Biochemist: How does a helical minibinder cover a surface where oily and aromatic side chains lie among charged and polar ones? That is the problem on the ribonuclease VapC.

The target is: MSCMSDEVWFLDTNVLVYLFDVDAPAKKAVAERVFREPANLRLSTQVLQEFYVTVTRKLGRPLQPEQALQAVTHFQTYPVTTITSALVTRGIQRSIDARLSLWDSLIVETALAARADRLVTEDLQDGWTLGTLRIWNPFKA

The starting binder is: MSEEEIEELEREVRRLRRQLLDLVILIIEAERDGGSDGNEELFKEILKKIKKAEKELRKLMDFIEENRERRR

A model of the two together, with the target as the first chain:
Amino acid sequence: MSCMSDEVWFLDTNVLVYLFDVDAPAKKAVAERVFREPANLRLSTQVLQEFYVTVTRKLGRPLQPEQALQAVTHFQTYPVTTITSALVTRGIQRSIDARLSLWDSLIVETALAARADRLVTEDLQDGWTLGTLRIWNPFKA
Amino acid sequence: MSEEEIEELEREVRRLRRQLLDLVILIIEAERDGGSDGNEELFKEILKKIKKAEKELRKLMDFIEENRERRR
Repeated sequence: MSCMSDEVWFLDTNVLVYLFDVDAPAKKAVAERVFREPANLRLSTQVLQEFYVTVTRKLGRPLQPEQALQAVTHFQTYPVTTITSALVTRGIQRSIDARLSLWDSLIVETALAARADRLVTEDLQDGWTLGTLRIWNPFKA
Repeated sequence: MSEEEIEELEREVRRLRRQLLDLVILIIEAERDGGSDGNEELFKEILKKIKKAEKELRKLMDFIEENRERRR
């Protein structure tokens, strides 16, 4: 019931993936809690593409393509930022300037384009700030 | 609609969206545990209803977004 309930959280791919990872029940429970929070959740077309590949090919118990499509269809009920050529260019520039991977730079730029307050991810340093964007790793024990 | 009414509607839409996510996960898990033998038509029907509900939620979210743009 605080003003924090109006925050915008951009979700990295693993947050979606863990919802379906029956072999990682602790991380699955964390991801479920992220989706239960009153924050404004945001996704991107890149996140959906990576989700599909990961859940159909890399989980110990993979989803069938049709199951993954059903999940992706549900995720489209959230605002989804399209990765435009302008975002790609900004991501490349950030990777050069900050010496980050293209993928990390692109997700940061996409979170900024979505006007996110938090980037929810397992893969970047928890608590790191980039302007008004905070990196938050809810999976950190 | 008042600002308070829009905020209440948005909270309800978010709650229902989360419940639909839970159902999608549950169906996928049920299919993985025992396959769909004997339940295939039931699972298809449930997923069809979920898809219809998701479509209605998108309409409600579009309505909420339109009302916020007009208030700016």

Structural biologist: Its first helix lays Leu21, Ile25 and Ile28 across the target's hydrophobic patch, while its second runs past target His74 and Thr77. All structures and outcomes here are computed, reflecting a prediction model's view of each interface rather than measurements.

Biochemist: The first step mutates binder arginine 17 to glutamine. What happens?

Structural biologist: It is a better predicted binder and becomes the working design. This first-helix residue still touches target Tyr78 and hydrogen-bonds to Thr77's backbone, and its own backbone now bonds to target His74. Binder Glu10 and Arg11 also gain salt bridges, so the benefit may be partly indirect.

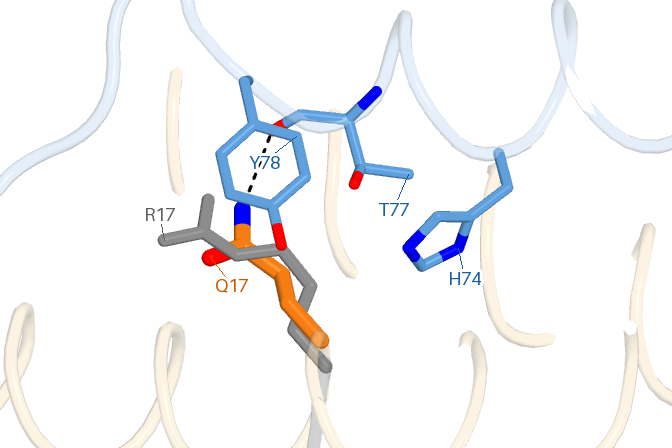
Arginine 17 to glutamine, with the old side chain gray, the new orange, and target His74, Thr77 and Tyr78 blue. Throughout, dashed lines are the polar contacts of just the one model drawn; the description keeps to bonds found in a majority of the models.

Biochemist: And glutamate 7 to arginine, earlier in that helix?

Structural biologist: Predicted binding is about level, so Glu7 stays. A salt bridge to target Asp6 replaces a hydrogen bond to Ser5, but binder Arg11 and Arg14 lose their bridges to that aspartate, perhaps cancelling the gain.

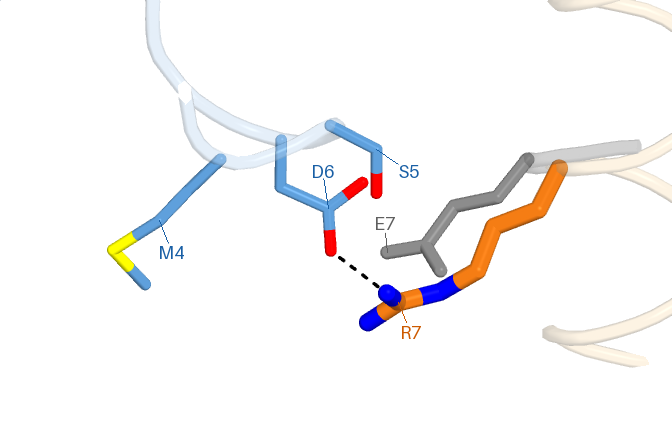
Glutamate 7 to arginine, with target Met4, Ser5 and Asp6.

Biochemist: What about isoleucine 25 to leucine?

Structural biologist: It is about as likely to bind, by the model, and isn't kept. Both isomers rest against target Leu19 and Phe20, which apparently accept either shape.

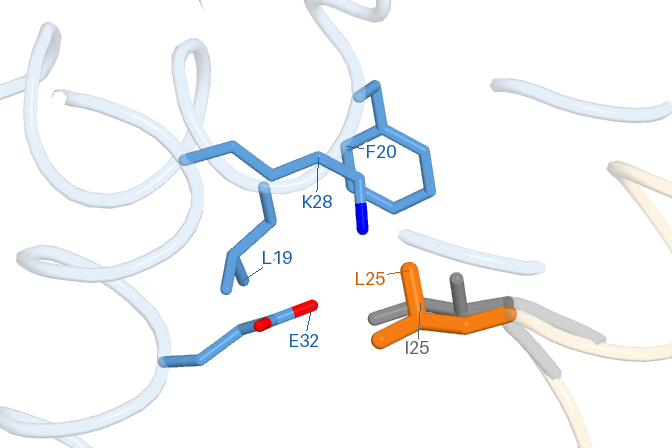
Isoleucine 25 to leucine, with target Leu19 and Phe20.

Biochemist: Glutamate 3 to arginine, near the amino terminus?

Structural biologist: The prediction hardly moves, and Glu3 remains. Neither side chain makes lasting contact with the target.

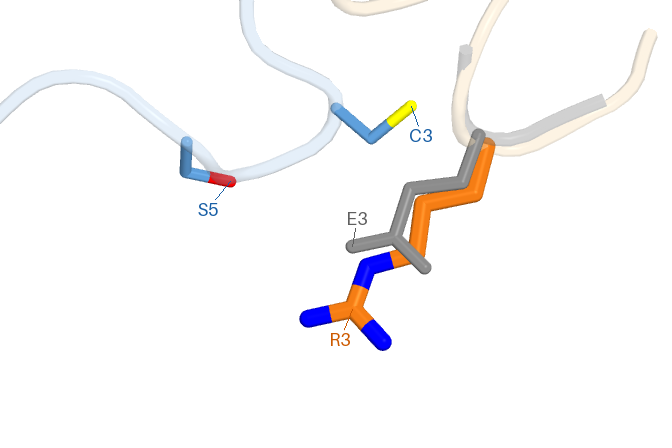
Glutamate 3 to arginine, with target Cys3 and Ser5.

Biochemist: In the second helix, glutamate 54 to glutamine?

Structural biologist: That gives a comparable predicted binder and isn't adopted. The amide preserves the hydrogen bond to target His74 and contact with Thr73 and Thr77, suggesting the charge is dispensable.

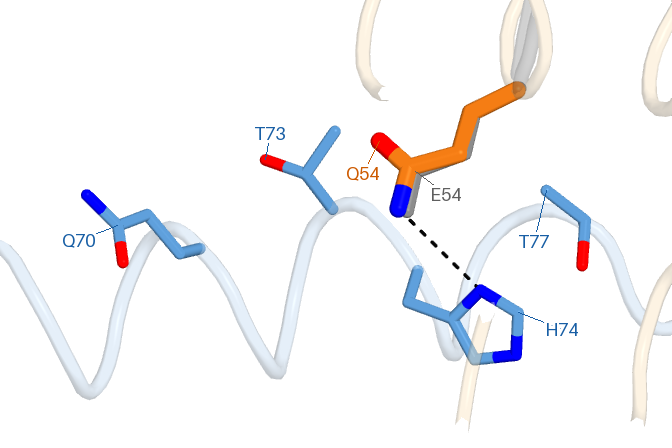
Glutamate 54 to glutamine, with target Thr73, His74 and Thr77.

Biochemist: One turn back, lysine 51 to glutamine?

Structural biologist: Expected binding is similar, so Lys51 stays. Lysine has no regular target partner, whereas glutamine hydrogen-bonds to target Gln70, without evident benefit.

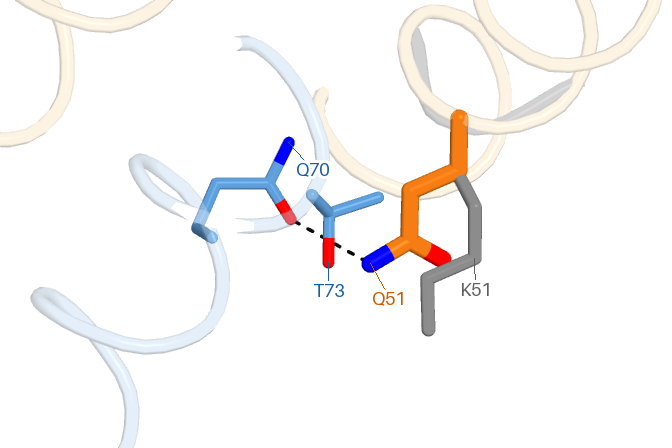
Lysine 51 to glutamine, with target Gln70 and Thr73.

Biochemist: How does arginine 18 to serine fare, in the first helix?

Structural biologist: By the model it makes little difference and is set aside. Arginine leans on target Arg36, while serine only grazes Phe35 and Arg36, so that contact seems expendable.

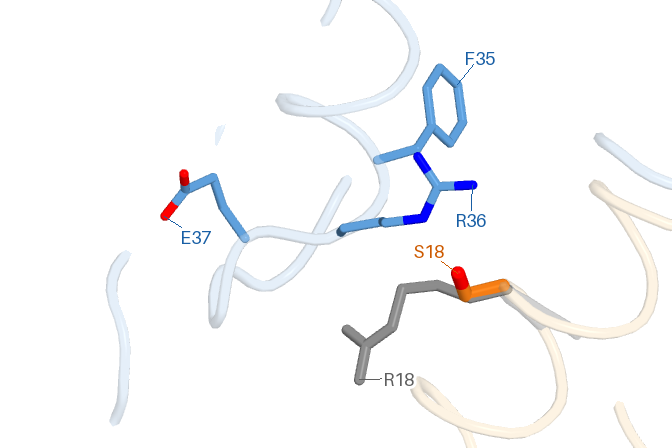
Arginine 18 to serine, with target Phe35 and Arg36.

Biochemist: Leucine 26 to glutamate, together with glutamate 54 to glutamine?

Structural biologist: Predicted binding holds steady, and neither is retained. Position 26, in the first helix, doesn't engage the target either way, and Gln54 again keeps the bond to target His74.

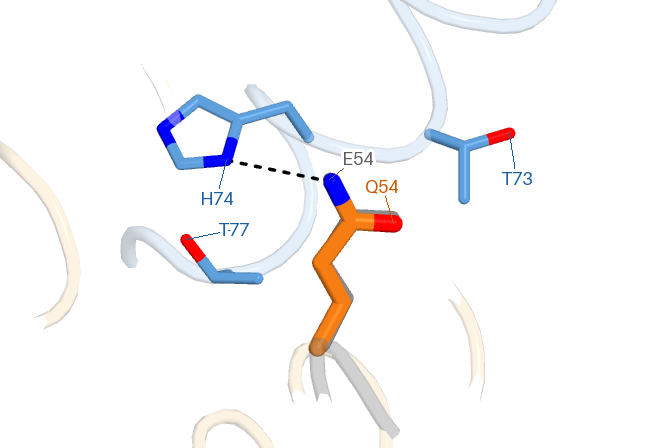
Glutamate 54 to glutamine, with target Thr73, His74 and Thr77.

Biochemist: Glutamate 4 to arginine, with glutamine 17 to glutamate?

Structural biologist: This is a far poorer predicted binder and is discarded. Position 4 stays off the interface. Glu17 still touches target Tyr78 but loses the hydrogen bonds to His74 and Thr77, and salt bridges to target Asp6 and Arg42 disappear. Unlike arginine or glutamine, a carboxylate cannot donate to a backbone carbonyl, a plausible cause, though neither mutation is tested alone.

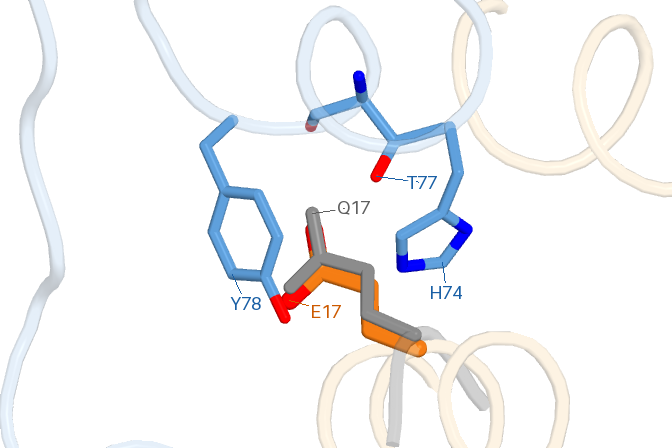
Glutamine 17 to glutamate, with target His74, Thr77 and Tyr78.

Biochemist: One in each helix: leucine 20 to histidine and arginine 58 to isoleucine?

Structural biologist: The variant is less likely to bind, by the model, and is dropped. Binder His20 hydrogen-bonds to target His74, which leucine only brushes, but binder Glu54 loses its own bond there. Ile58 lies against target Gln76 and Thr77 without arginine's bond to the Gln76 backbone. Either loss could matter.

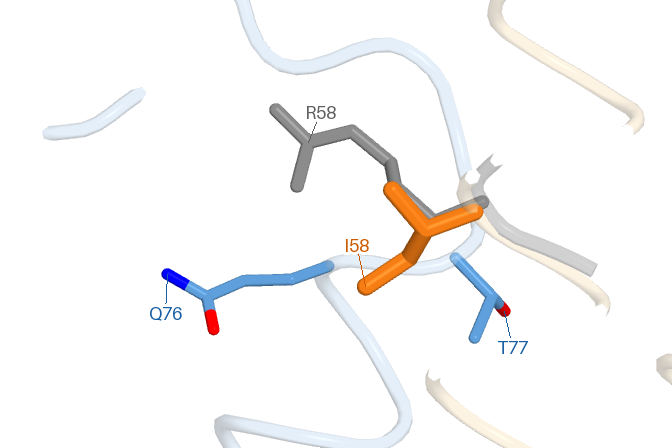
Arginine 58 to isoleucine, with target Gln76 and Thr77.

Biochemist: Leucine 21 to isoleucine plus glutamate 31 to arginine, both in the first helix?

Structural biologist: They make a poorer predicted binder, so neither stays. Ile21 keeps target His74 and Phe75 but no longer reaches Leu19 and Phe35, while Arg31 loses the hydrogen bond to target Gln67. Their effects can't be separated.

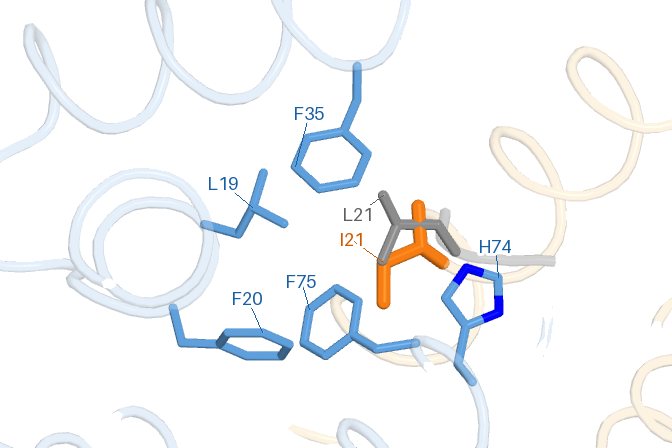
Leucine 21 to isoleucine, with target Leu19, Phe35, His74 and Phe75.

Biochemist: In the same helix, aspartate 22 to asparagine and valine 24 to isoleucine?

Structural biologist: By the model, this is more likely to bind, and both enter the working design. Ile24 settles against target Gln70 and His74, which valine scarcely reaches; position 22 has no persistent partner before or after. The extra carbon may fill a gap, but removing the charge could also contribute.

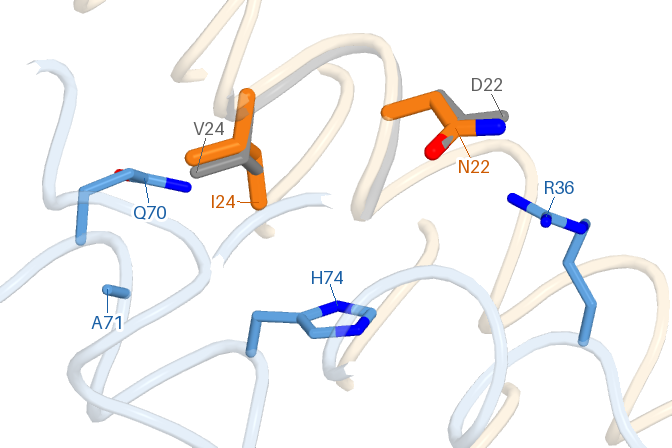
Valine 24 to isoleucine and aspartate 22 to asparagine, with target Arg36, Gln70, Ala71 and His74.

Biochemist: Further along, arginine 32 to methionine?

Structural biologist: It is an equivalent predicted binder, so Arg32 remains. Arginine hydrogen-bonds to the backbones of target Phe20 and Arg61. Methionine instead lies along Arg61 and bonds to it through its own backbone, apparently an even trade.

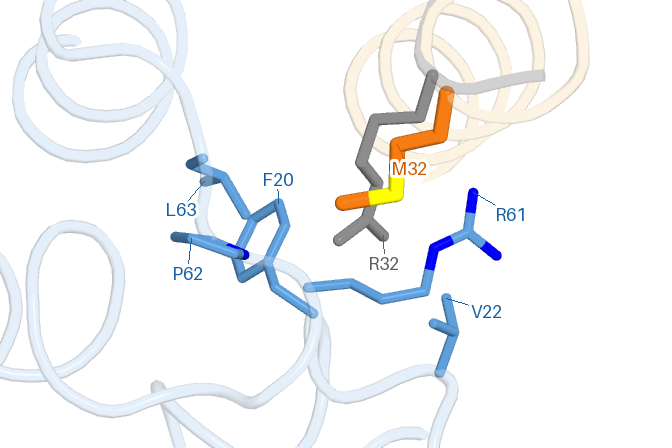
Arginine 32 to methionine, with target Phe20 and Arg61.

Biochemist: Arginine 18 to tyrosine, with isoleucine 27 to leucine?

Structural biologist: This step yields a poorer predicted binder and isn't kept. Tyrosine meets target Phe35 and Arg36 as arginine does, and position 27 stays unengaged, so local contacts don't explain it. Elsewhere, binder Glu7 and Arg14 lose contacts.

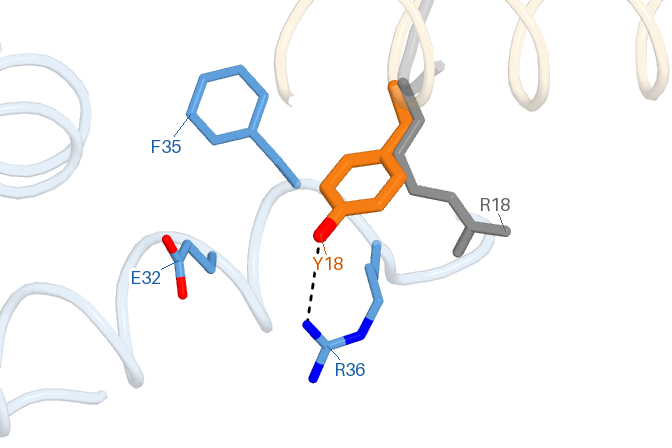
Arginine 18 to tyrosine, with target Phe35 and Arg36.

Biochemist: Leucine 20 to isoleucine, and arginine 71 to alanine at the second helix's end?

Structural biologist: Binding is less likely, by the model, and both are rejected. Ile20 contacts target His74 more fully, and position 71 remains free. Binder Leu47 loses target Gln70, among other shifts, but the cause is unclear.

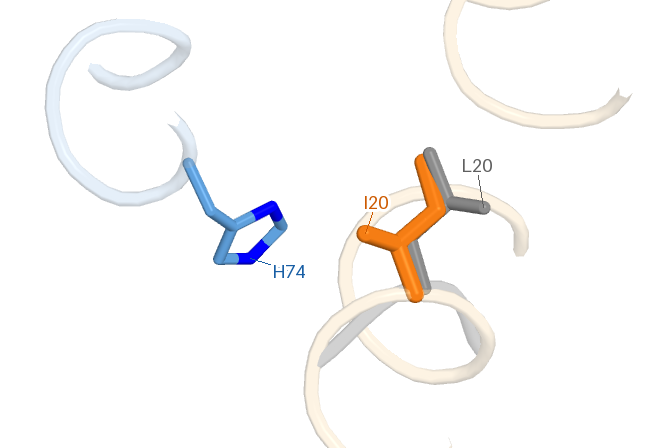
Leucine 20 to isoleucine, with target His74.

Biochemist: Glutamate 31 to alanine and glutamate 65 to arginine?

Structural biologist: The result is a poorer predicted binder, so both glutamates stay. Ala31 gives up the hydrogen bond to target Gln67. On the second helix, Arg65 loses the salt bridge to target Arg42 and contact with Pro79, possibly through charge repulsion. Either mutation might be responsible.

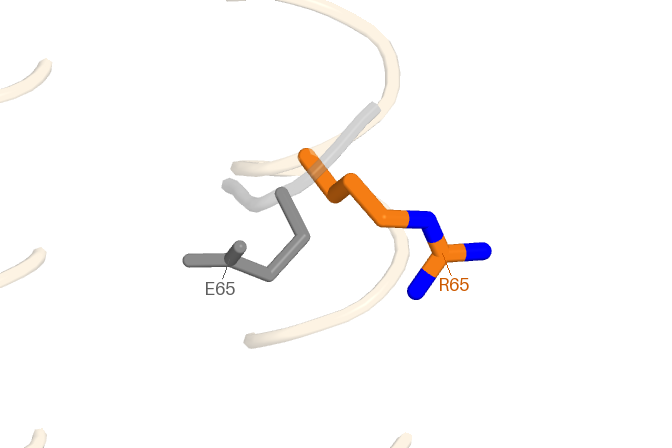
Glutamate 65 to arginine, with the old binder laid onto the new pose and no target residue near enough to draw.

Biochemist: Glutamate 10 to glutamine, with glutamate 54 to valine?

Structural biologist: That is far less likely to bind, by the model, and the working design stands. Val54 touches target Thr73 and His74 but loses Thr77 and the His74 hydrogen bond. In the first helix, Gln10 loses faint contact with target Asn40 and Arg42. Since glutamine at 54 keeps that bond and is tolerated, its loss is a suspect, though unproven.

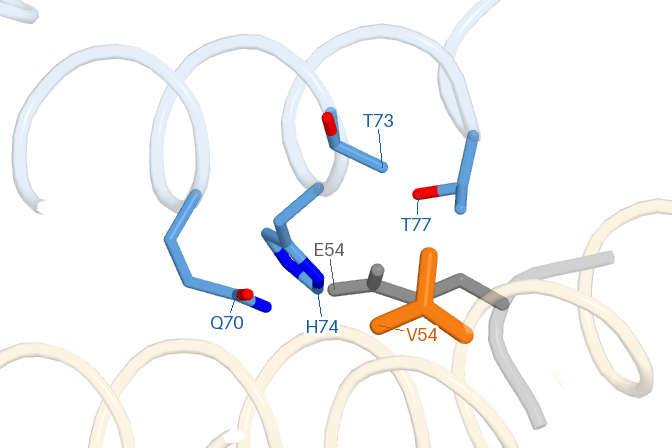
Glutamate 54 to valine, with target Thr73, His74 and Thr77.

Biochemist: Which design comes out best overall?

Structural biologist: The one carrying arginine 17 to glutamine, aspartate 22 to asparagine and valine 24 to isoleucine. It is a better predicted binder than the start, with a confidently modelled interface.

Its sequence is: MSEEEIEELEREVRRLQRQLLNLIILIIEAERDGGSDGNEELFKEILKKIKKAEKELRKLMDFIEENRERRR

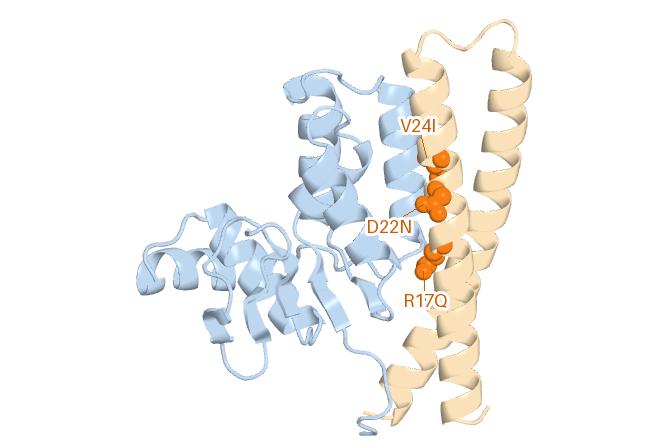
The final complex, with the target pale blue, the binder pale orange and the mutated side chains as orange spheres.

Biochemist: So what does this target want from a binder?

Structural biologist: The predictions favor an aliphatic stripe, binder Leu21, Ile25 and Ile28, over target Leu19, Phe20, Phe35 and Leu63, with leucine also acceptable at 25. Ile24, favored together with Asn22, extends it toward target Gln70 and His74.

Around that stripe they favor polar partners: glutamine at 17 for target Thr77's backbone, glutamate or glutamine at 54 for target His74, and glutamates at 31 and 65 for target Gln67 and Arg42.

The warnings come from paired mutations, so they are tentative: avoid glutamate at 17, valine at 54, isoleucine at 21, tyrosine at 18, histidine or isoleucine at 20, and removing the acids at 31 and 65.